An arginine on a helix of the target, an EthD family reductase from Chloroflexota, placed a positive charge beside a patch of hydrophobic side chains. This was the site offered to a nanobody. The structures and binding outcomes described here were all predicted by computer, and none was measured.

Target sequence: MTKFVVMFHHPQDTFIFENAYTDFLALVERMPDIERRQVVHLTGSPSGQAPFFRVMELYFKDHATMEKALLTPEGQEAGNELRRFGENGITMWYGDVYEDAGGSN

Starting nanobody, numbered sequentially along the chain: EVQLVESGGGLVQTGGSLRLSCTASGSISRFYALGWYRQVPGTQYELVAGITFKDDTEYEDSVKGRFTISRDNAKNTLYLQMNSLKPEDTGMYYCAGETWLRPSGSWGQGTQVTVSS

Predicted starting complex, target first:
Amino acid sequence: MTKFVVMFHHPQDTFIFENAYTDFLALVERMPDIERRQVVHLTGSPSGQAPFFRVMELYFKDHATMEKALLTPEGQEAGNELRRFGENGITMWYGDVYEDAGGSN
Amino acid sequence: EVQLVESGGGLVQTGGSLRLSCTASGSISRFYALGWYRQVPGTQYELVAGITFKDDTEYEDSVKGRFTISRDNAKNTLYLQMNSLKPEDTGMYYCAGETWLRPSGSWGQGTQVTVSS
């Protein structure tokens, strides 16, 4: 399992941000081969304000599936929409996911 | 990693023409957006012309009607045709491309364009 993560920095104007985010989300929903999608609304940090405003996580079967999905017309359209957030508006990364059962249940 | 290399810059008189080329070390179809940027001396980079994966184009107002961006996916090359050049077009011109894996862009080293009076 591989995931691609888009971390949104704190916007200067929340109304403008939410309009761009809504358009981006609509395009992501058209992308193929996403196993699971998570959205995290950050509420805080032990050191004070949360370091990001919002995080979107896209899960794929493997790295090859992720790259193929990103290169589809739908993926390319979503990628182009990210430009509305500006150079310093997002931070992105990807990695392999290893998941174990929870603790004491 | 896809490298971009610019060429075709030089010295030209006012009213002249130049064609810039940007050759990629790999497929340019991987970029959802490609563009030409120029650096105004002592300032930040500005977009001169852009082209998307769907061939939608955009231009800075000062170059509309004079400059044309295009690409050849078979040759992995992006072009900028610059006509009716003016001294204010003088600068370092950079090719850049954006992908999901490099959203801040893959950038070339630049090519100098100098327009004499």

In the starting model, that arginine, Arg83, formed a salt bridge with the binder's Glu98 and touched its Tyr32 and Ala33. Tyr32, in CDR1, also lay along the target's Gln76, Gly79 and Asn80. From CDR3, Trp100 packed against the target's Phe4, Phe24, Leu70, Ala78, Gly79, Leu82 and Met92 and hydrogen-bonded to the Gly75 backbone.

Round 1 introduced Y32F/E98T, and predicted affinity fell sharply from that of the starting design. The variant could not be placed reliably on the target. It lacked both the hydroxyl of Tyr32 and the charge that had paired Glu98 with the target's Arg83, and the two effects could not be separated.

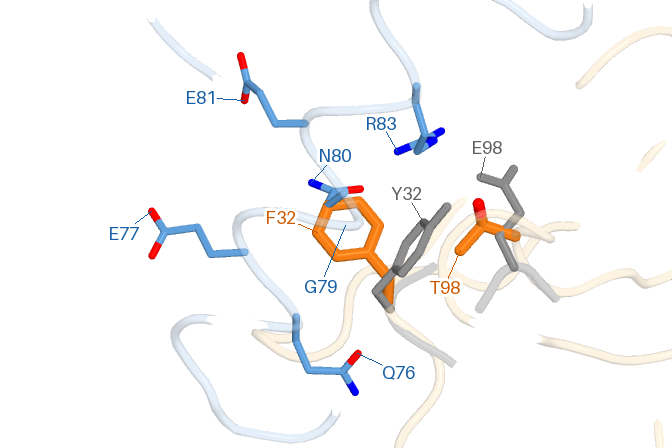
Y32F/E98T overlaid on the earlier pose near the target's Gln76, Asn80 and Arg83, with old side chains gray, new ones orange and target residues blue. Throughout, dashed lines are the polar contacts of just the one model drawn; some don't hold up in repeat predictions, and the text doesn't count them.

In round 2, W100L/P103D gave a large predicted loss, with no dependable binding mode. Leucine could neither fill the space of the Trp100 indole nor donate its hydrogen bond, while aspartate put a charge where Pro103 had met the target's Met92. Either could have spoiled the hydrophobic fit of CDR3.

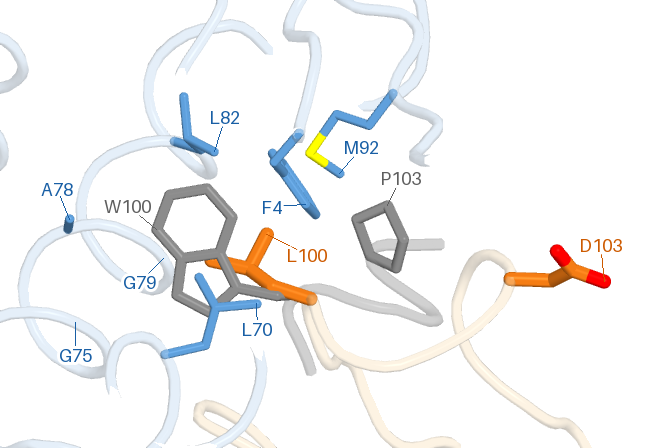
W100L/P103D with the target's Phe4, Leu70, Leu82 and Met92.

With L101F in round 3, predicted affinity rose. The binder's Leu101 had reached only Tyr94 of the target, whereas phenylalanine also packed against Phe4, Met66, Glu67 and Leu70. The broader ring apparently covered surface that leucine had left open. Elsewhere, the binder's Arg30 gained a salt bridge to Glu67 and its Phe53 met Pro73. This variant became the current lead.

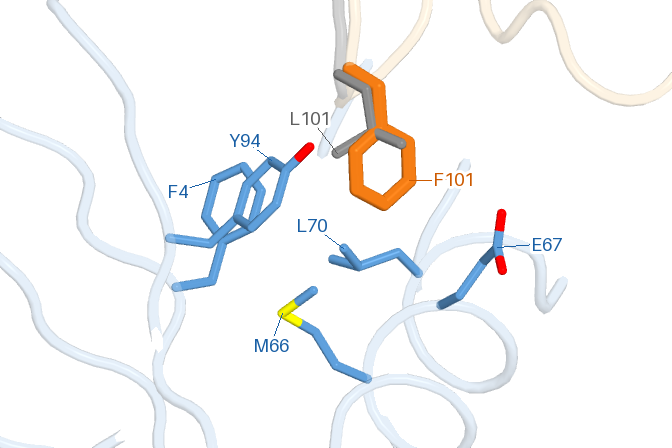
L101F among the target's Phe4, Met66, Glu67, Leu70 and Tyr94.

The S29L/R30F/A33G variant of round 4 was predicted to bind more weakly than the current lead. Leu29 kept the backbone hydrogen bond to the target's Gln76. Phe30 still touched Leu71 but lost the salt bridge to Glu67 and its own backbone bond to Gln76, and Gly33 made no lasting contact with Arg83. The missing ion pair and packing were both plausible causes.

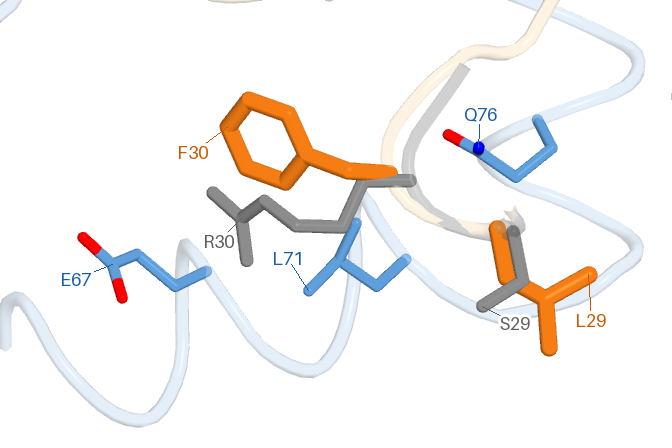
R30F and S29L beside the target's Glu67, Leu71 and Gln76.

Round 5 tested Y32S alone and produced a steep predicted loss. No convincing complex emerged. Serine retained a hydroxyl but not the ring, which suggested that the binder needed a broad side chain against the target helix from Gln76 to Arg83. The tiny Gly79 in that stretch left room for one to lie close.

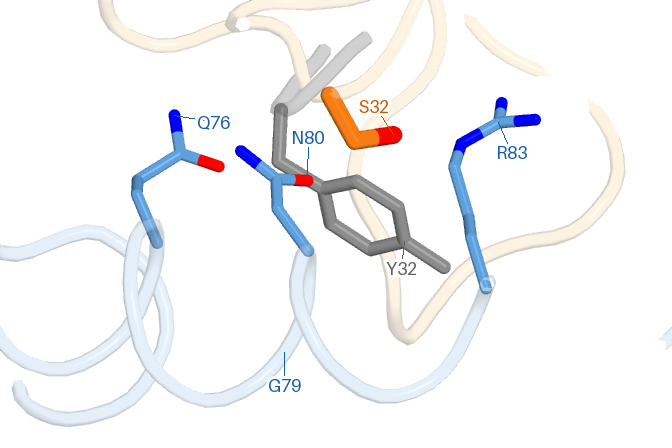
Y32S facing the target's Gln76, Gly79, Asn80 and Arg83.

Predicted affinity fell heavily with A33Q/W100D in round 6, and the binder's position became uncertain. Burying a short, charged aspartate in the greasy site of Trp100 would have carried a high cost in lost hydration. That was the likelier cause, although glutamine in place of the Ala33 contact with the target's Arg83 may have contributed.

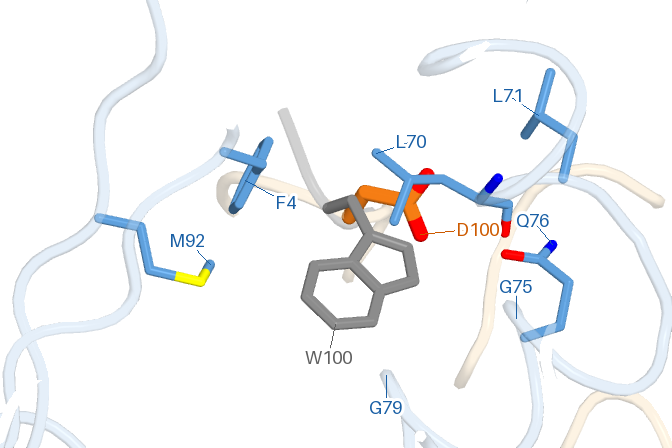
W100D superimposed on the earlier pose, with the target's Phe4, Leu70, Gly75 and Met92.

A33F, in round 7, brought a predicted gain and joined L101F in the current lead. The binder's residue 33 packed against the target's Arg83 both before and after. An aromatic face can rest against arginine's long side chain and attract its positive charge, so the ring probably made more of an existing contact.

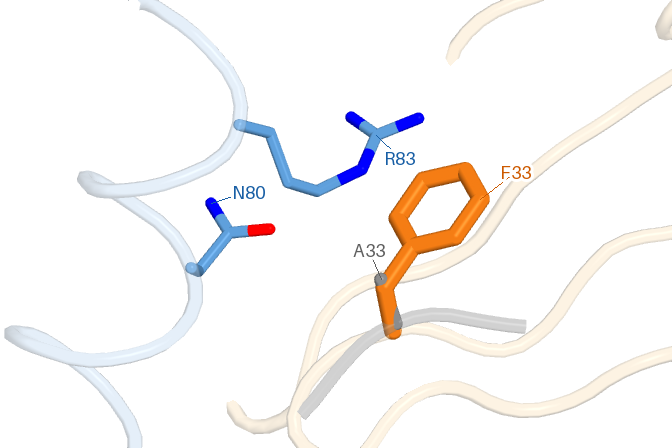
A33F next to the target's Asn80 and Arg83.

Round 8 combined F33L/T52I/F53Y, which was predicted to bind far more weakly and yielded no trustworthy pose. It removed the ring beside the target's Arg83, replaced the polar Thr52 of CDR2 with isoleucine next to Asn80, and added a hydroxyl to the ring on Pro73 and Gln76. No single substitution could be blamed.

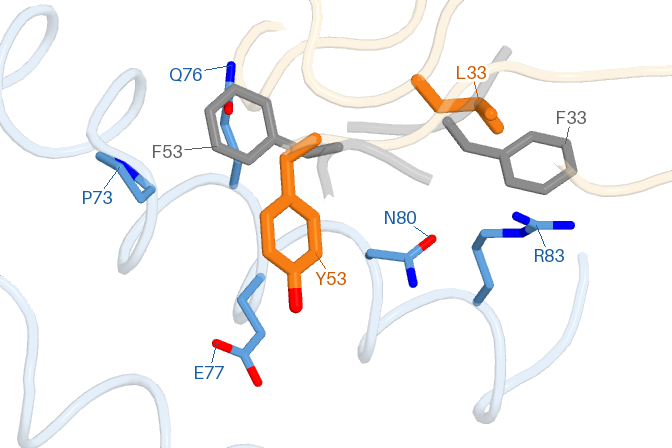
F53Y and F33L with the target's Pro73, Gln76, Asn80 and Arg83.

A large predicted loss followed F33L/E98A/F101L in round 9. The complex was too uncertain to interpret, but the binder had given up both the ring and the salt bridge at the target's Arg83. It had also reversed the favorable substitution at position 101, presumably uncovering surface around Met66 and Leu70.

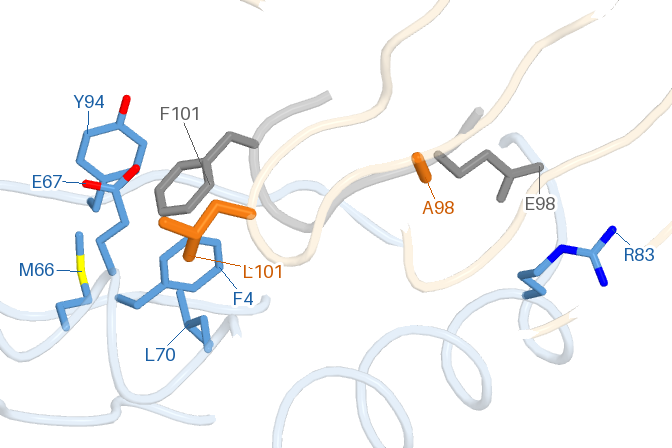
F101L and E98A laid over the earlier pose, near the target's Met66, Leu70, Arg83 and Tyr94.

In round 10, S29R/F53Y was predicted to bind more tightly, and both substitutions entered the current lead. The contacts did not explain why. Arg29 made the same backbone hydrogen bond to the target's Gln76 as serine had, and Tyr53 packed on Pro73 and Gln76 as phenylalanine had. Tyrosine was evidently acceptable here, shifting suspicion for round 8 toward F33L and T52I.

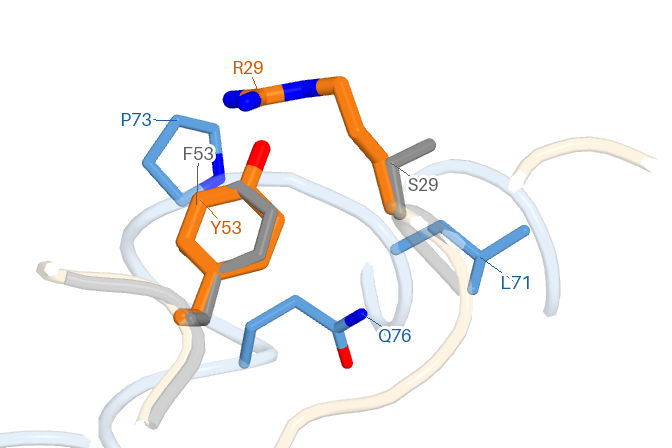
F53Y and S29R near the target's Leu71, Pro73 and Gln76.

Y32D/F33Y made predicted affinity fall a long way in round 11, leaving no credible docking. Aspartate might have seemed a partner for the target's Arg83, but like serine it could not cover the helix as the binder's Tyr32 had. The milder F33Y was never tested alone.

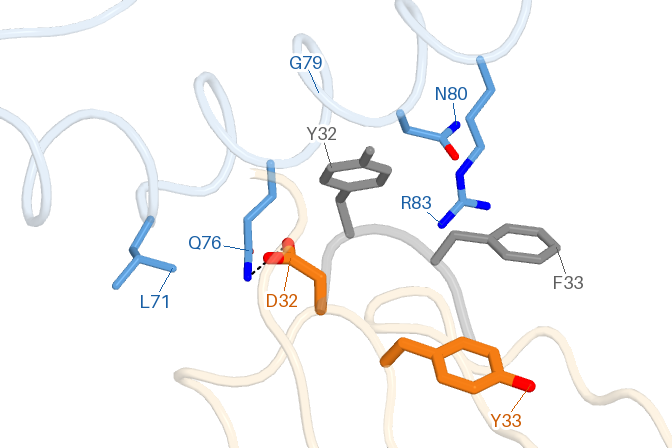
Y32D/F33Y with the target's Gln76, Gly79, Asn80 and Arg83.

Round 12, Y32Q/Y53N, ended in a severe predicted loss and an unresolved binding mode. Flexible amides replaced the binder's rings over the target's Gly79 and Pro73. The helix carried polar side chains such as Gln76 and Asn80, yet it appeared to favor flat packing surfaces at one or both of these binder positions.

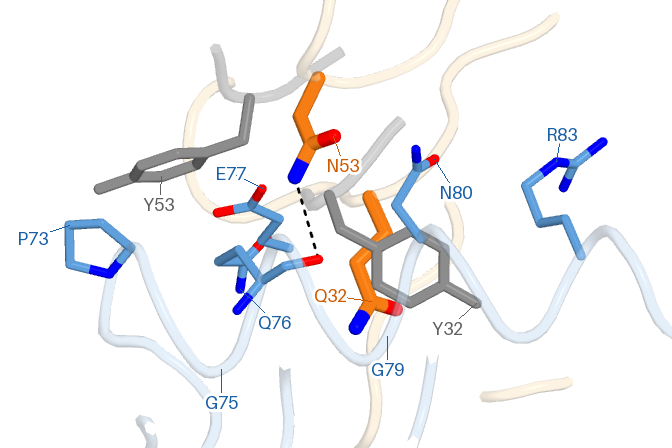
Y32Q/Y53N along the target's Pro73, Gln76, Gly79 and Asn80.

For Y32F/T52Q/E98K in round 13, predicted affinity rose, and all three passed into the current lead. Phe32 preserved the tyrosine's packing, showing that the hydroxyl was dispensable in this setting. The longer Gln52 added a hydrogen bond to the target's Asn80, a plausible though unisolated source of the gain.

Lys98, however, replaced the salt bridge to the target's Arg83 with a like charge close by. Loss of that bridge was therefore an incomplete explanation for round 1. The binder's other substitutions may have compensated, and the lysine itself was not shown to help.

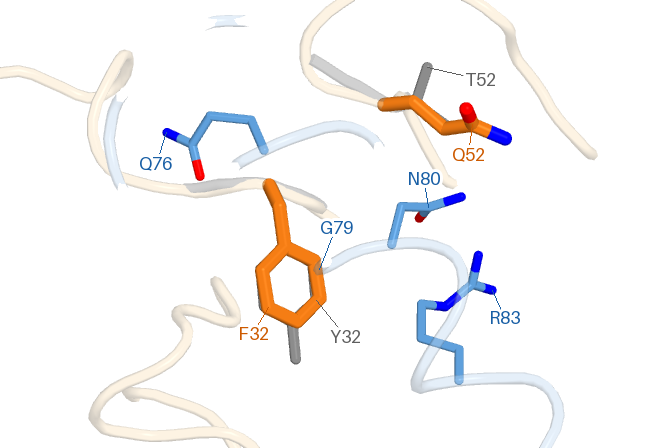
Y32F and T52Q against the target's Gln76, Gly79, Asn80 and Arg83.

Round 14 paired F31V/P103L, for a large predicted loss. The binder's residue 31 only grazed the target's Gln76 in either form, and Leu103 reached Ile90 as well as Met92, so the contacts offered no clear cause. Phe31 may have supported CDR1 from within, or the rigid proline may have held CDR3 in shape.

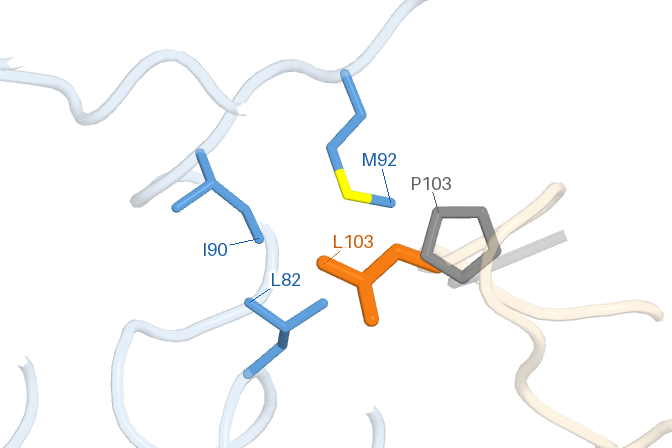
P103L beside the target's Leu82, Ile90 and Met92.

The F32L/P103A variant of round 15 was predicted to bind much more weakly. It was modelled in a different pose, with Leu32 on the target's Tyr21 and Ala103 against Leu25 and Ala26, its backbone hydrogen-bonded to Glu29. Losing the flat ring, the proline's constraint or both seemed to have undone the original fit.

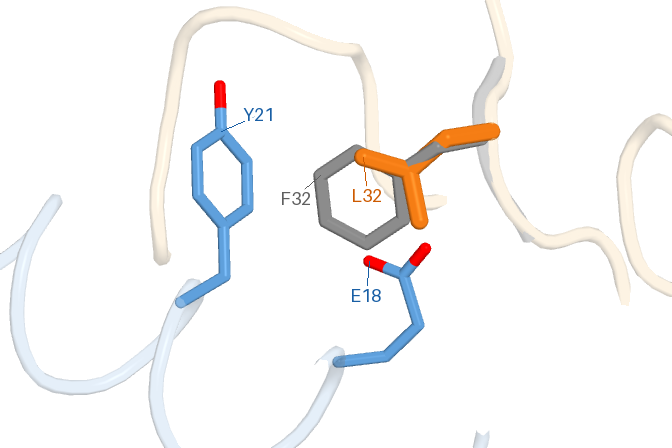
F32L near the target's Glu18 and Tyr21, with the previous binder overlaid on the new pose.

With F31Y/F33L/Y53H in round 16, predicted affinity fell markedly. Tyr31 still only brushed the target's Gln76, Leu33 touched Arg83, and His53 met Pro73 and Gln76. The binder's Arg30, though unchanged, lost its hold on both Glu67 and Leu71, hinting that CDR1 had shifted.

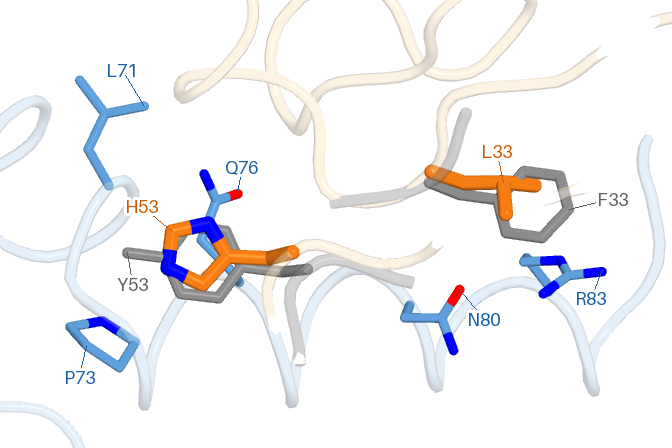
Y53H and F33L with the target's Leu71, Pro73, Gln76 and Arg83.

The best design overall was that of round 13, which carried S29R/Y32F/A33F/T52Q/F53Y/E98K/L101F and was predicted to bind far more tightly than the starting nanobody. Its confidently modelled interface also included salt bridges from the binder's Lys54 to Glu77 and from its Glu58 to Arg83, and a hydrogen bond from its Ser104 to Glu87. The arginine thus still had an acidic partner.

Final sequence: EVQLVESGGGLVQTGGSLRLSCTASGSIRRFFFLGWYRQVPGTQYELVAGIQYKDDTEYEDSVKGRFTISRDNAKNTLYLQMNSLKPEDTGMYYCAGKTWFRPSGSWGQGTQVTVSS

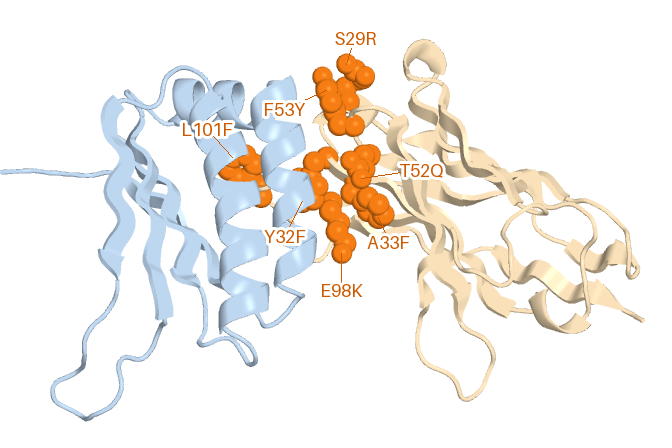
The final complex, with the target pale blue, the binder pale orange and side chains that differ from the start as orange spheres.

For this target, the predictions favored a binder built around aromatic side chains. Trp100 and Phe101 covered the hydrophobic patch around the target's Phe4 and Leu70, tyrosine or phenylalanine at position 32 lay over Gly79, Phe33 met Arg83, and a ring at position 53 rested on Pro73 and Gln76. Around these, the favored design placed Arg30 opposite Glu67 and a hydrogen-bonding Gln52 beside Asn80, while position 98 did not have to be acidic.

The predictions disfavored serine in place of the ring at position 32 and preferred phenylalanine to leucine at 101 and to alanine at 33. Evidence from combined substitutions also argued against other nonaromatic residues at 32, smaller or charged ones at 100, leucine at 33, and replacing Phe31 or Pro103.